# Fitting a nanobody to a DeoR family regulator

How can a binder grip a surface where charged and oily groups sit side by side? This largely helical site on a DeoR family transcriptional regulator from Bacillaceae mixes glutamates and lysine, which need polar partners, with hydrophobic side chains that favor burial.

Target sequence: KLMRIQEMEEYILKHGATSPDELCEVFNVSKNTVRRDINKLAEKGVIKKVYGGVTSAEKSVLVPFENRTIQHQ

Starting nanobody: QVQLQESGGGLVQAGGSLRLSCAVSGILVRDYIMYWYRQAPGKQRELVAIIFVSGHLHYADSAKGRFTISRDNTKNTVYLQMDNLKPEDTAVYYCNAFRDTDDYWGQGTQVTVSS

The predicted pose of the binder on its target:
Amino acid sequence: KLMRIQEMEEYILKHGATSPDELCEVFNVSKNTVRRDINKLAEKGVIKKVYGGVTSAEKSVLVPFENRTIQHQ
Amino acid sequence: QVQLQESGGGLVQAGGSLRLSCAVSGILVRDYIMYWYRQAPGKQRELVAIIFVSGHLHYADSAKGRFTISRDNTKNTVYLQMDNLKPEDTAVYYCNAFRDTDDYWGQGTQVTVSS
Repeated sequence: KLMRIQEMEEYILKHGATSPDELCEVFNVSKNTVRRDINKLAEKGVIKKVYGGVTSAEKSVLVPFENRTIQHQ
Repeated sequence: QVQLQESGGGLVQAGGSLRLSCAVSGILVRDYIMYWYRQAPGKQRELVAIIFVSGHLHYADSAKGRFTISRDNTKNTVYLQMDNLKPEDTAVYYCNAFRDTDDYWGQGTQVTVSS
């Protein structure tokens, strides 16, 4: 079955900059669980840790977050 | 070619119910994360509900307890059941399919809730 970590990666790709609190809410998991998942994703190079949150790595998403929010209707 | 077609919108009195459908062709809904978004005039588009490939669900606070997202893989269709509707729910509702770099949107269906 598709793992939570894979779905979290897809969520971050779609929404761009995302806080740990938002991830806890969306996936209904603890902050410790989100921290571990974020560390695994960052280790694989698919996301970056930034001040206060995470965002997708450039090689994973070529469409800017701003453009996806405004232009994809 | 990929198409997402929303239907089921309309005018309803406060307290009423509507069921939105998103009929999908060109992709399989079971392989995509499916979203409902909405946008009211003069406001930014906001998330309403998510059904993940795994079947995990998430709802925005404004939708919890009143709205239900579901998926019928046989009909390749996603639904949004909206109960106890409020005037604040008035918006165009959009279906969205997302996976990796694929980001497909429908054209939306209008929901209008009168007081």

Every structure and binding effect described here comes from a model, and none is an experimental finding. Residues are numbered sequentially along each chain, with no antibody numbering scheme. All edits are in the nanobody's binding loops, CDR1 to CDR3. Each mutant is built from and compared with the current lead, initially the starting nanobody.

## 1. What does Ser54Gly do in CDR2?

It is predicted to be severely damaging. Ser54 hydrogen bonds to target Glu7 through both backbone and side chain, and the mutant has no reliable pose. Glycine removes the hydroxyl and loosens the backbone, either of which could unsettle the loop.

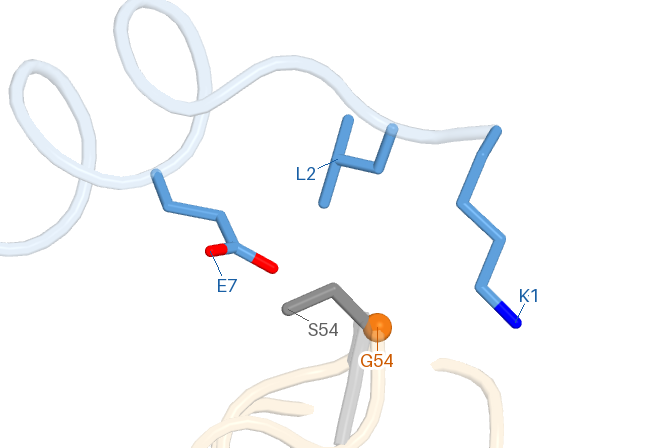
Ser54Gly near target Lys1, Leu2 and Glu7, with the old side chain gray, the new one orange and target residues blue. Throughout, dashed lines are the polar contacts of just the one model drawn; the discussion ignores those that don't recur across predictions.

## 2. How does Tyr35Ile fare in CDR1?

The edit is predicted to be tolerated, with little change, and is not kept. Tyrosine lies against target Lys14 and His15, while isoleucine reaches only Lys14. Binder Ser54 gains contact with target Met3. The ring's contact with His15 seems dispensable here.

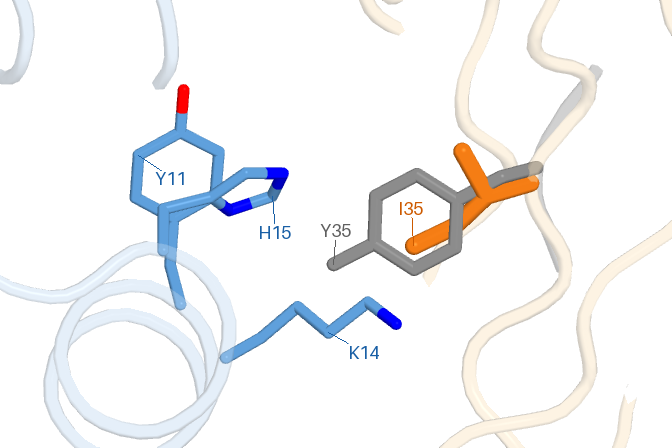
Tyr35Ile beside target Tyr11, Lys14 and His15.

## 3. What follows from Val53Phe in CDR2?

This mutant comes out ahead in the prediction and becomes the current lead. Valine only grazes target Glu7, whereas Phe53 rests against Met3, Gln6, Glu7 and Glu10 and makes a backbone hydrogen bond to Glu7. Binder Asp100 also loses its like-charge approach to target Glu10. The broad ring probably helps by covering methionine and the carbon stems of the polar residues.

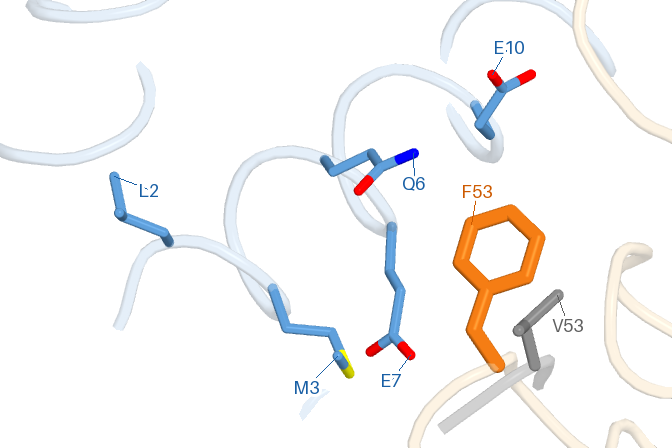
Val53Phe among target Met3, Gln6, Glu7 and Glu10.

## 4. And Phe53Arg at the same position?

The mutant is expected to be a much weaker binder. Arginine keeps the contacts with target Glu7 and forms a salt bridge with Glu10, but gives up Met3 and Gln6. An exposed charge pair, competing with water, apparently cannot replace the ring's coverage.

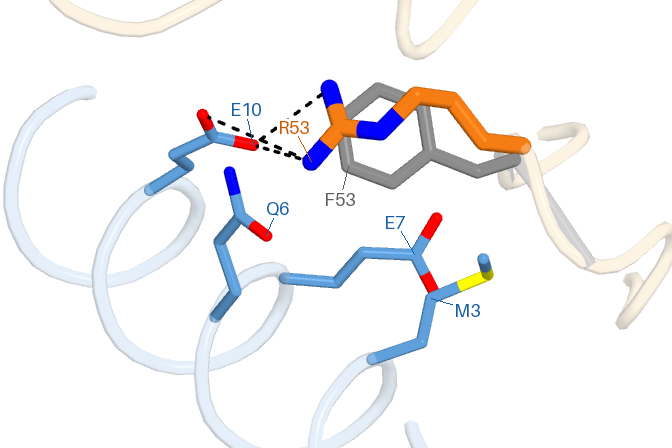
Phe53Arg with target Met3, Gln6, Glu7 and Glu10.

## 5. Does Leu28Thr in CDR1 matter?

The prediction is essentially unchanged, and the current lead stays. Neither leucine nor the smaller, more polar threonine makes lasting contact with the target.

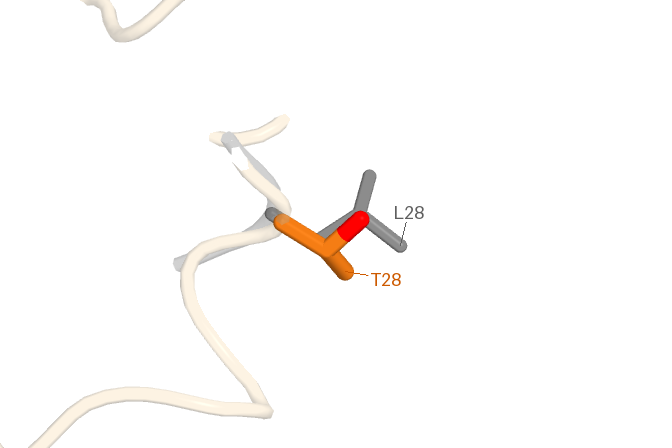
Leu28Thr, with no target residue near enough to draw.

## 6. What is the effect of Ile33Ser in CDR1?

It comes out behind in the prediction. Isoleucine leans on target Glu10, which serine scarcely reaches. Binder Phe98 picks up contact with Glu10, but Phe53 loses it, along with its backbone hydrogen bond to target Glu7. Ile33 may therefore help seat the CDR2 ring.

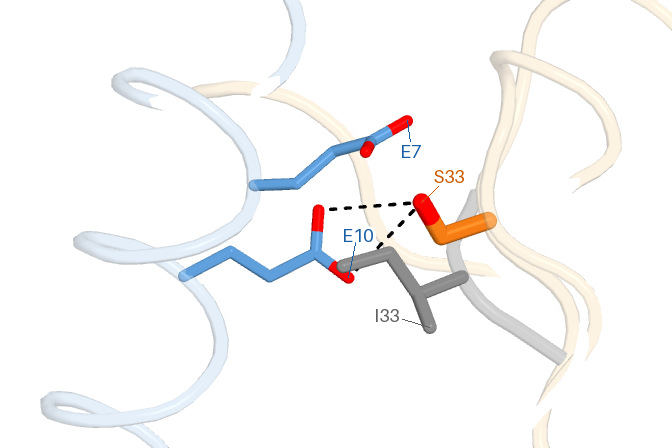
Ile33Ser beside target Glu7 and Glu10.

## 7. How does Ile50Tyr + Phe52Ile + Asn96His fare?

This mutant falls far behind in the prediction, with no dependable pose. In the current lead, CDR2's Ile50 touches target Tyr11 and Phe52 touches Glu7, Val26 and Phe27, while CDR3's Asn96 hydrogen bonds to Lys14. All three change shape, so blame cannot be assigned.

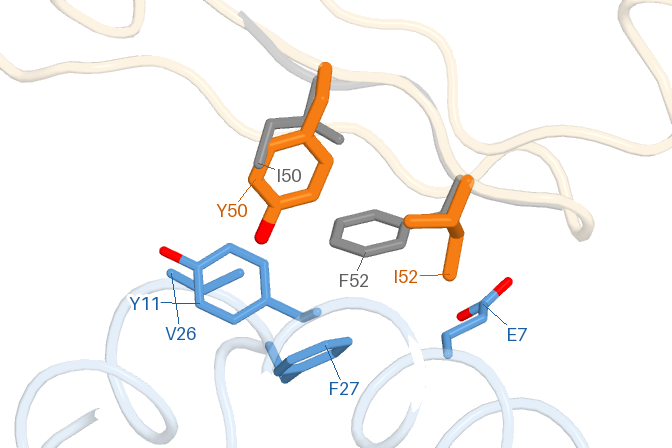
Phe52Ile and Ile50Tyr near target Glu7, Tyr11, Val26 and Phe27.

## 8. What about Tyr35Ala + Asn96Phe + Phe98Tyr?

Much weaker binding is expected, and the model settles on no pose. All three original residues meet target Lys14, with Tyr35 also touching His15 and CDR3's Phe98 touching Leu13. Removing a ring and a hydrogen-bonding amide while adding a hydroxyl may disrupt the lysine's surroundings.

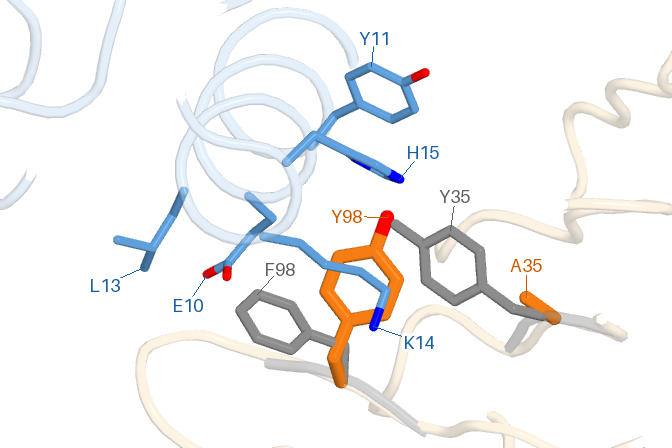
Phe98Tyr and Tyr35Ala around target Leu13, Lys14 and His15.

## 9. What does Phe52Tyr do in CDR2?

The edit is predicted to be highly damaging. Phenylalanine nestles against target Glu7, Val26 and Phe27, yet one added hydroxyl leaves no convincing pose. This partly oily spot may lack room or a hydrogen-bond partner for it.

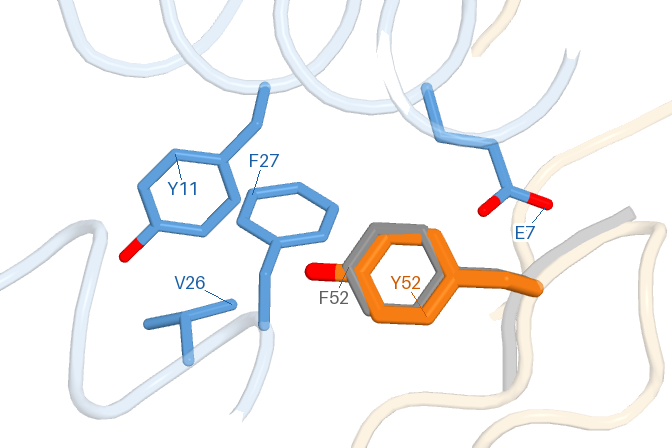
Phe52Tyr facing target Glu7, Tyr11, Val26 and Phe27.

## 10. How does Phe52Leu compare?

It too comes out far behind in the prediction. Leucine retains target Glu7 and Phe27 but loses Val26, and new contacts from binder Ile33, Tyr35 and Phe98 do not compensate. Together with the tyrosine result, this suggests that the spot needs phenylalanine's particular shape as well as its hydrophobicity.

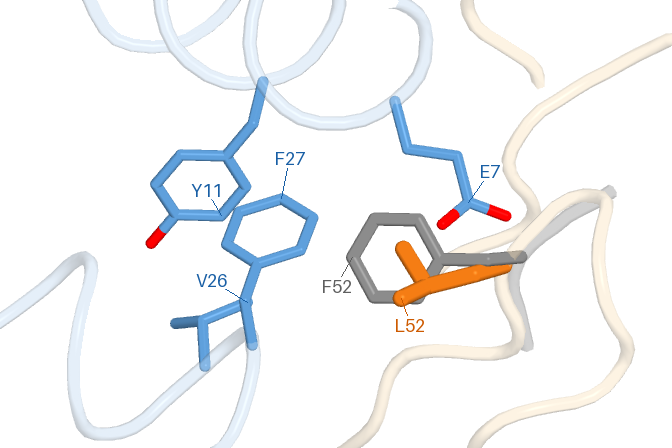
Phe52Leu facing target Glu7, Tyr11, Val26 and Phe27.

## 11. What follows from Phe52Ile + Ser54Thr + Phe98Tyr?

The mutant is expected to bind far more weakly and has no trustworthy pose. It alters Phe52 against target Val26 and Phe27, Ser54 against Met3 and Glu7, and Phe98 against Leu13 and Lys14. Losing the Phe52 ring could be enough, though no edit is isolated.

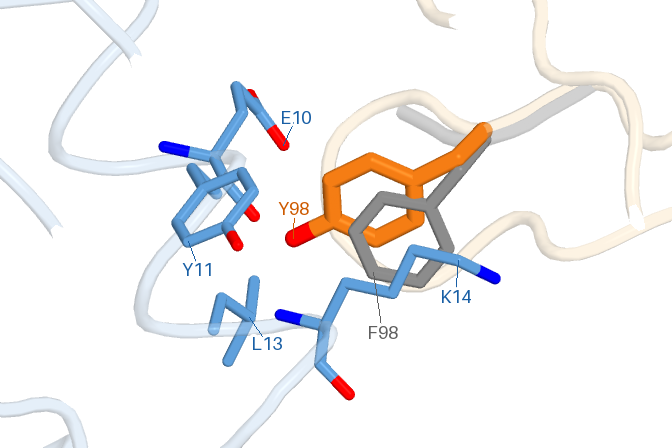
Phe98Tyr near target Glu10, Tyr11, Leu13 and Lys14.

## 12. How does Tyr35Phe + Arg99Asn + Asp100Phe fare?

The combination is predicted to be very damaging, and its placement is uncertain. Tyr35 loses its hydroxyl near target Lys14 and His15. CDR3 loses two charges: Arg99, which brushes target Gln6 and Glu10, and Asp100, whose backbone hydrogen bonds to Glu10. The loop's shape may suffer.

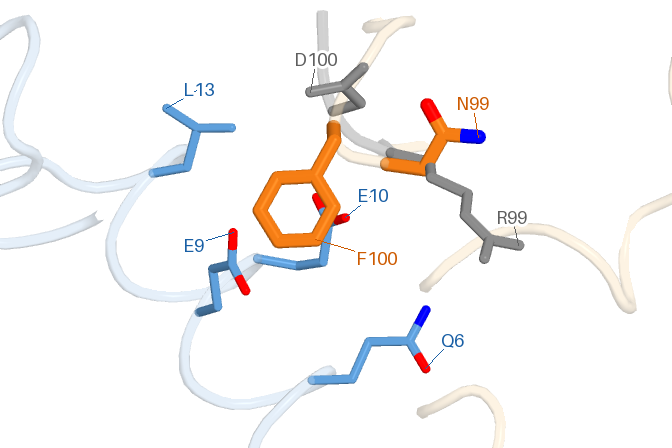
Asp100Phe and Arg99Asn near target Gln6, Glu9, Glu10 and Leu13.

## 13. What does Arg99Asn do alone?

It lands far behind in the prediction, again without a reliable pose, so it could account for the previous result. Arginine's faint contacts with target Gln6 and Glu10 do not explain so large an effect. It may support CDR3 or offset nearby negative charge.

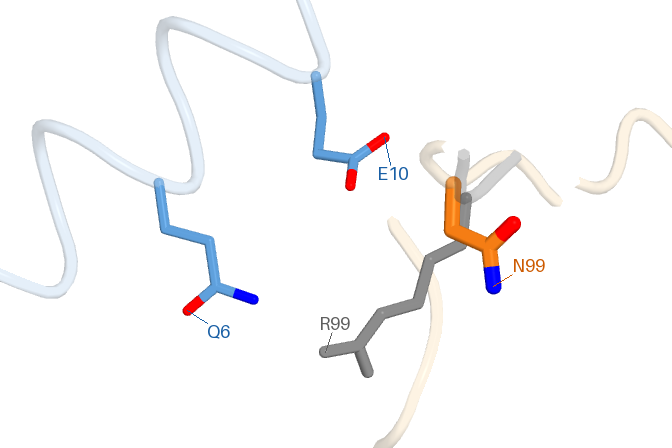
Arg99Asn beside target Gln6 and Glu10.

## 14. What about Phe53Tyr + Ser54Leu + Phe98Trp?

A much weaker binder is expected, with no well-defined pose. The edits enlarge both CDR2 residues at target Met3 and Glu7, remove serine's hydroxyl, and widen the ring at target Leu13 and Lys14. Crowding is plausible, but the effects cannot be separated.

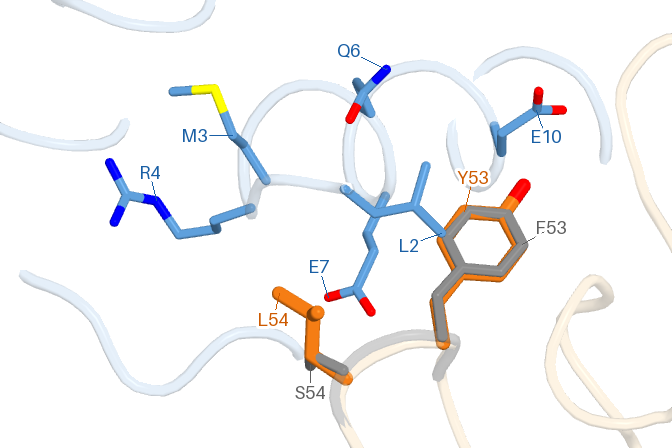
Phe53Tyr and Ser54Leu near target Met3, Gln6, Glu7 and Glu10.

## 15. What is the effect of Tyr35Gln + Phe52Asn + Phe53Lys?

These edits are predicted to be strongly damaging, leaving no credible pose. Polar side chains replace the rings covering target Lys14 and His15, Val26 and Phe27, and Met3 and Gln6, respectively. Too little nonpolar surface probably remains.

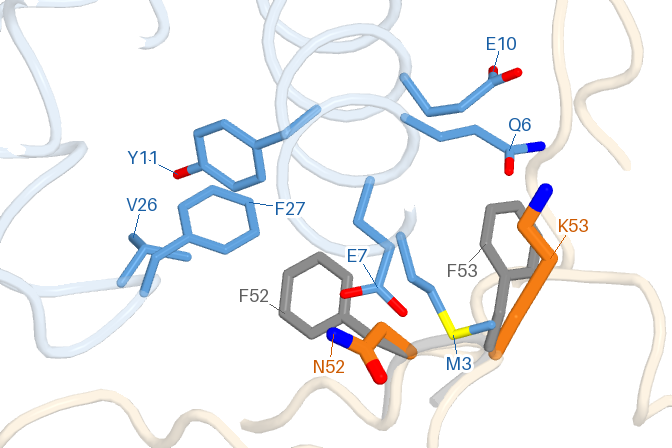
Phe52Asn and Phe53Lys near target Met3, Glu7, Val26 and Phe27.

## 16. How does Leu28Thr + Thr101Tyr + Asp102Asn fare?

The trio is predicted to be advantageous, and all three edits enter the current lead. None of the original residues touches the target steadily, nor do Thr28 and Asn102. CDR3's new Tyr101, however, lies against hydrophobic target Leu13. That contact is a likely contributor, since Leu28Thr alone changes little, but removing the charge of its neighbor Asp102 may also help.

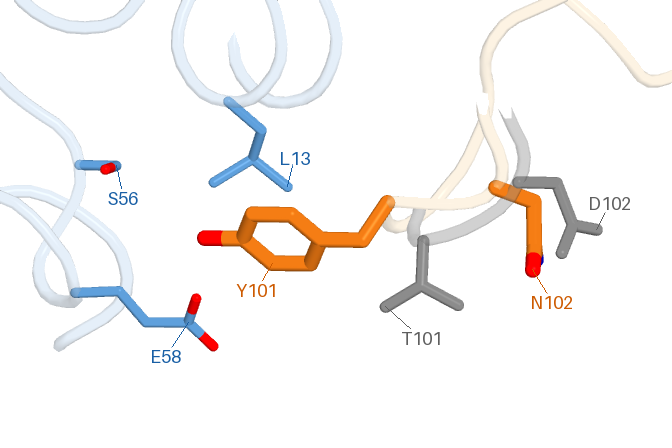
Thr101Tyr and Asp102Asn with target Leu13, Ser56 and Glu58.

## 17. What follows from Tyr35Phe + Phe52Leu + Phe53Val?

The mutant comes out far behind in the prediction, and its pose shifts. Phe35 keeps target Lys14 and His15 and adds Tyr11. Leu52 loses target Tyr11 and Val26, while Val53 trades Met3, Gln6 and Glu10 for Leu2. Binder Ser54 also loses its side-chain hydrogen bond to target Glu7. Shrinking both CDR2 rings is the likely cause, consistent with the single edits.

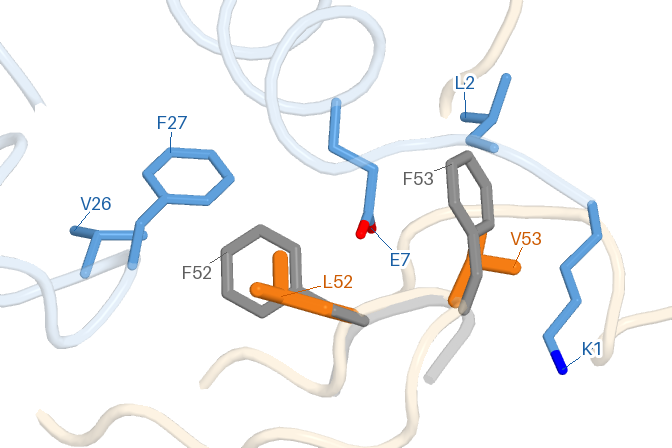
Phe53Val and Phe52Leu near target Leu2, Glu7, Val26 and Phe27.

## 18. What about His56Val + Arg99Glu + Tyr101Leu?

This mutant is expected to be a far weaker binder. CDR2's His56 hydrogen bonds to the backbone of target Val26 and touches Phe27, and valine does neither. Glu99 puts negative charge against target Glu10, which binder Asp100 now also approaches. Leu101 retains target Leu13. The lost hydrogen bond and the repulsion are both plausible causes.

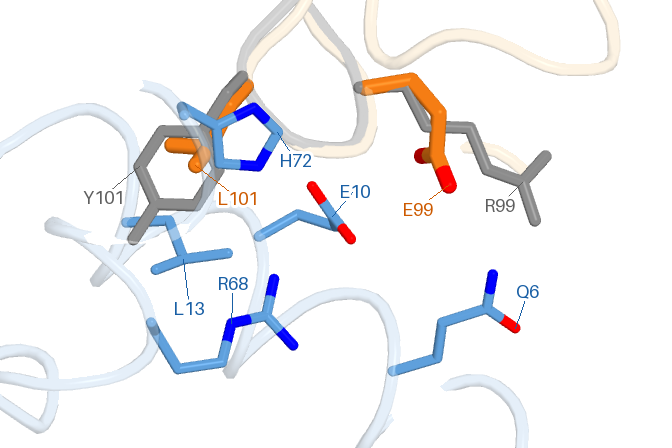
Tyr101Leu and Arg99Glu near target Gln6, Glu10 and Leu13.

## 19. How does Tyr35His + Phe52Tyr + Ser54Lys fare?

The prediction puts it far behind, with no dependable pose. Histidine shrinks the ring at target Lys14 and His15, and lysine replaces the small hydroxyl side chain at Glu7. Phe52Tyr, beside target Val26 and Phe27, is already predicted to be highly damaging alone and may suffice.

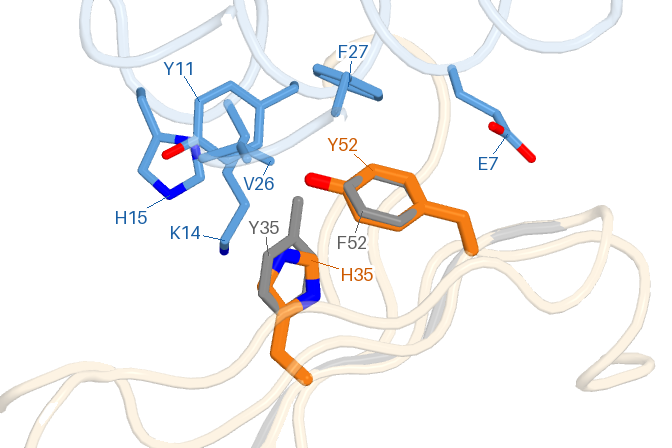
Phe52Tyr and Tyr35His near target Tyr11, Lys14, His15, Val26 and Phe27.

## What this target wants from a binder

The best design is mutant 16, carrying Leu28Thr + Val53Phe + Thr101Tyr + Asp102Asn. It comes out far ahead of the starting nanobody in the prediction, with moderate confidence in the modelled interface.

Final nanobody: QVQLQESGGGLVQAGGSLRLSCAVSGITVRDYIMYWYRQAPGKQRELVAIIFFSGHLHYADSAKGRFTISRDNTKNTVYLQMDNLKPEDTAVYYCNAFRDYNDYWGQGTQVTVSS

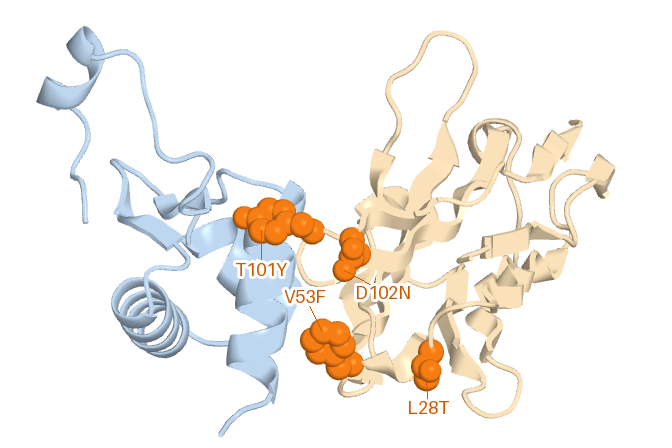
The final complex, with the target pale blue, the binder pale orange and side chains that differ from the start as orange spheres.

The predictions favor two phenylalanines in CDR2: Phe52 against target Tyr11, Val26 and Phe27, and Phe53 across target Met3, Gln6, Glu7 and Glu10. They also favor Ser54 hydrogen bonding to target Glu7, Ile33 against target Glu10, and Arg99 despite its sparse contacts. Tyr101 on target Leu13 is promising but never tested alone.

The model also retains binder His56 at the target's Val26 backbone, and binder Tyr37, Asn96, Phe98 and the salt-bridging Asp103 around target Lys14, though their individual contributions are unknown. Binder position 28 accepts threonine and position 35 accepts isoleucine.

The predictions argue against shrinking or hydroxylating Phe52, trading Phe53 for a charge, or cutting back Ile33, Ser54 or Arg99. More tentatively, they discourage adding negative charge beside target Glu10.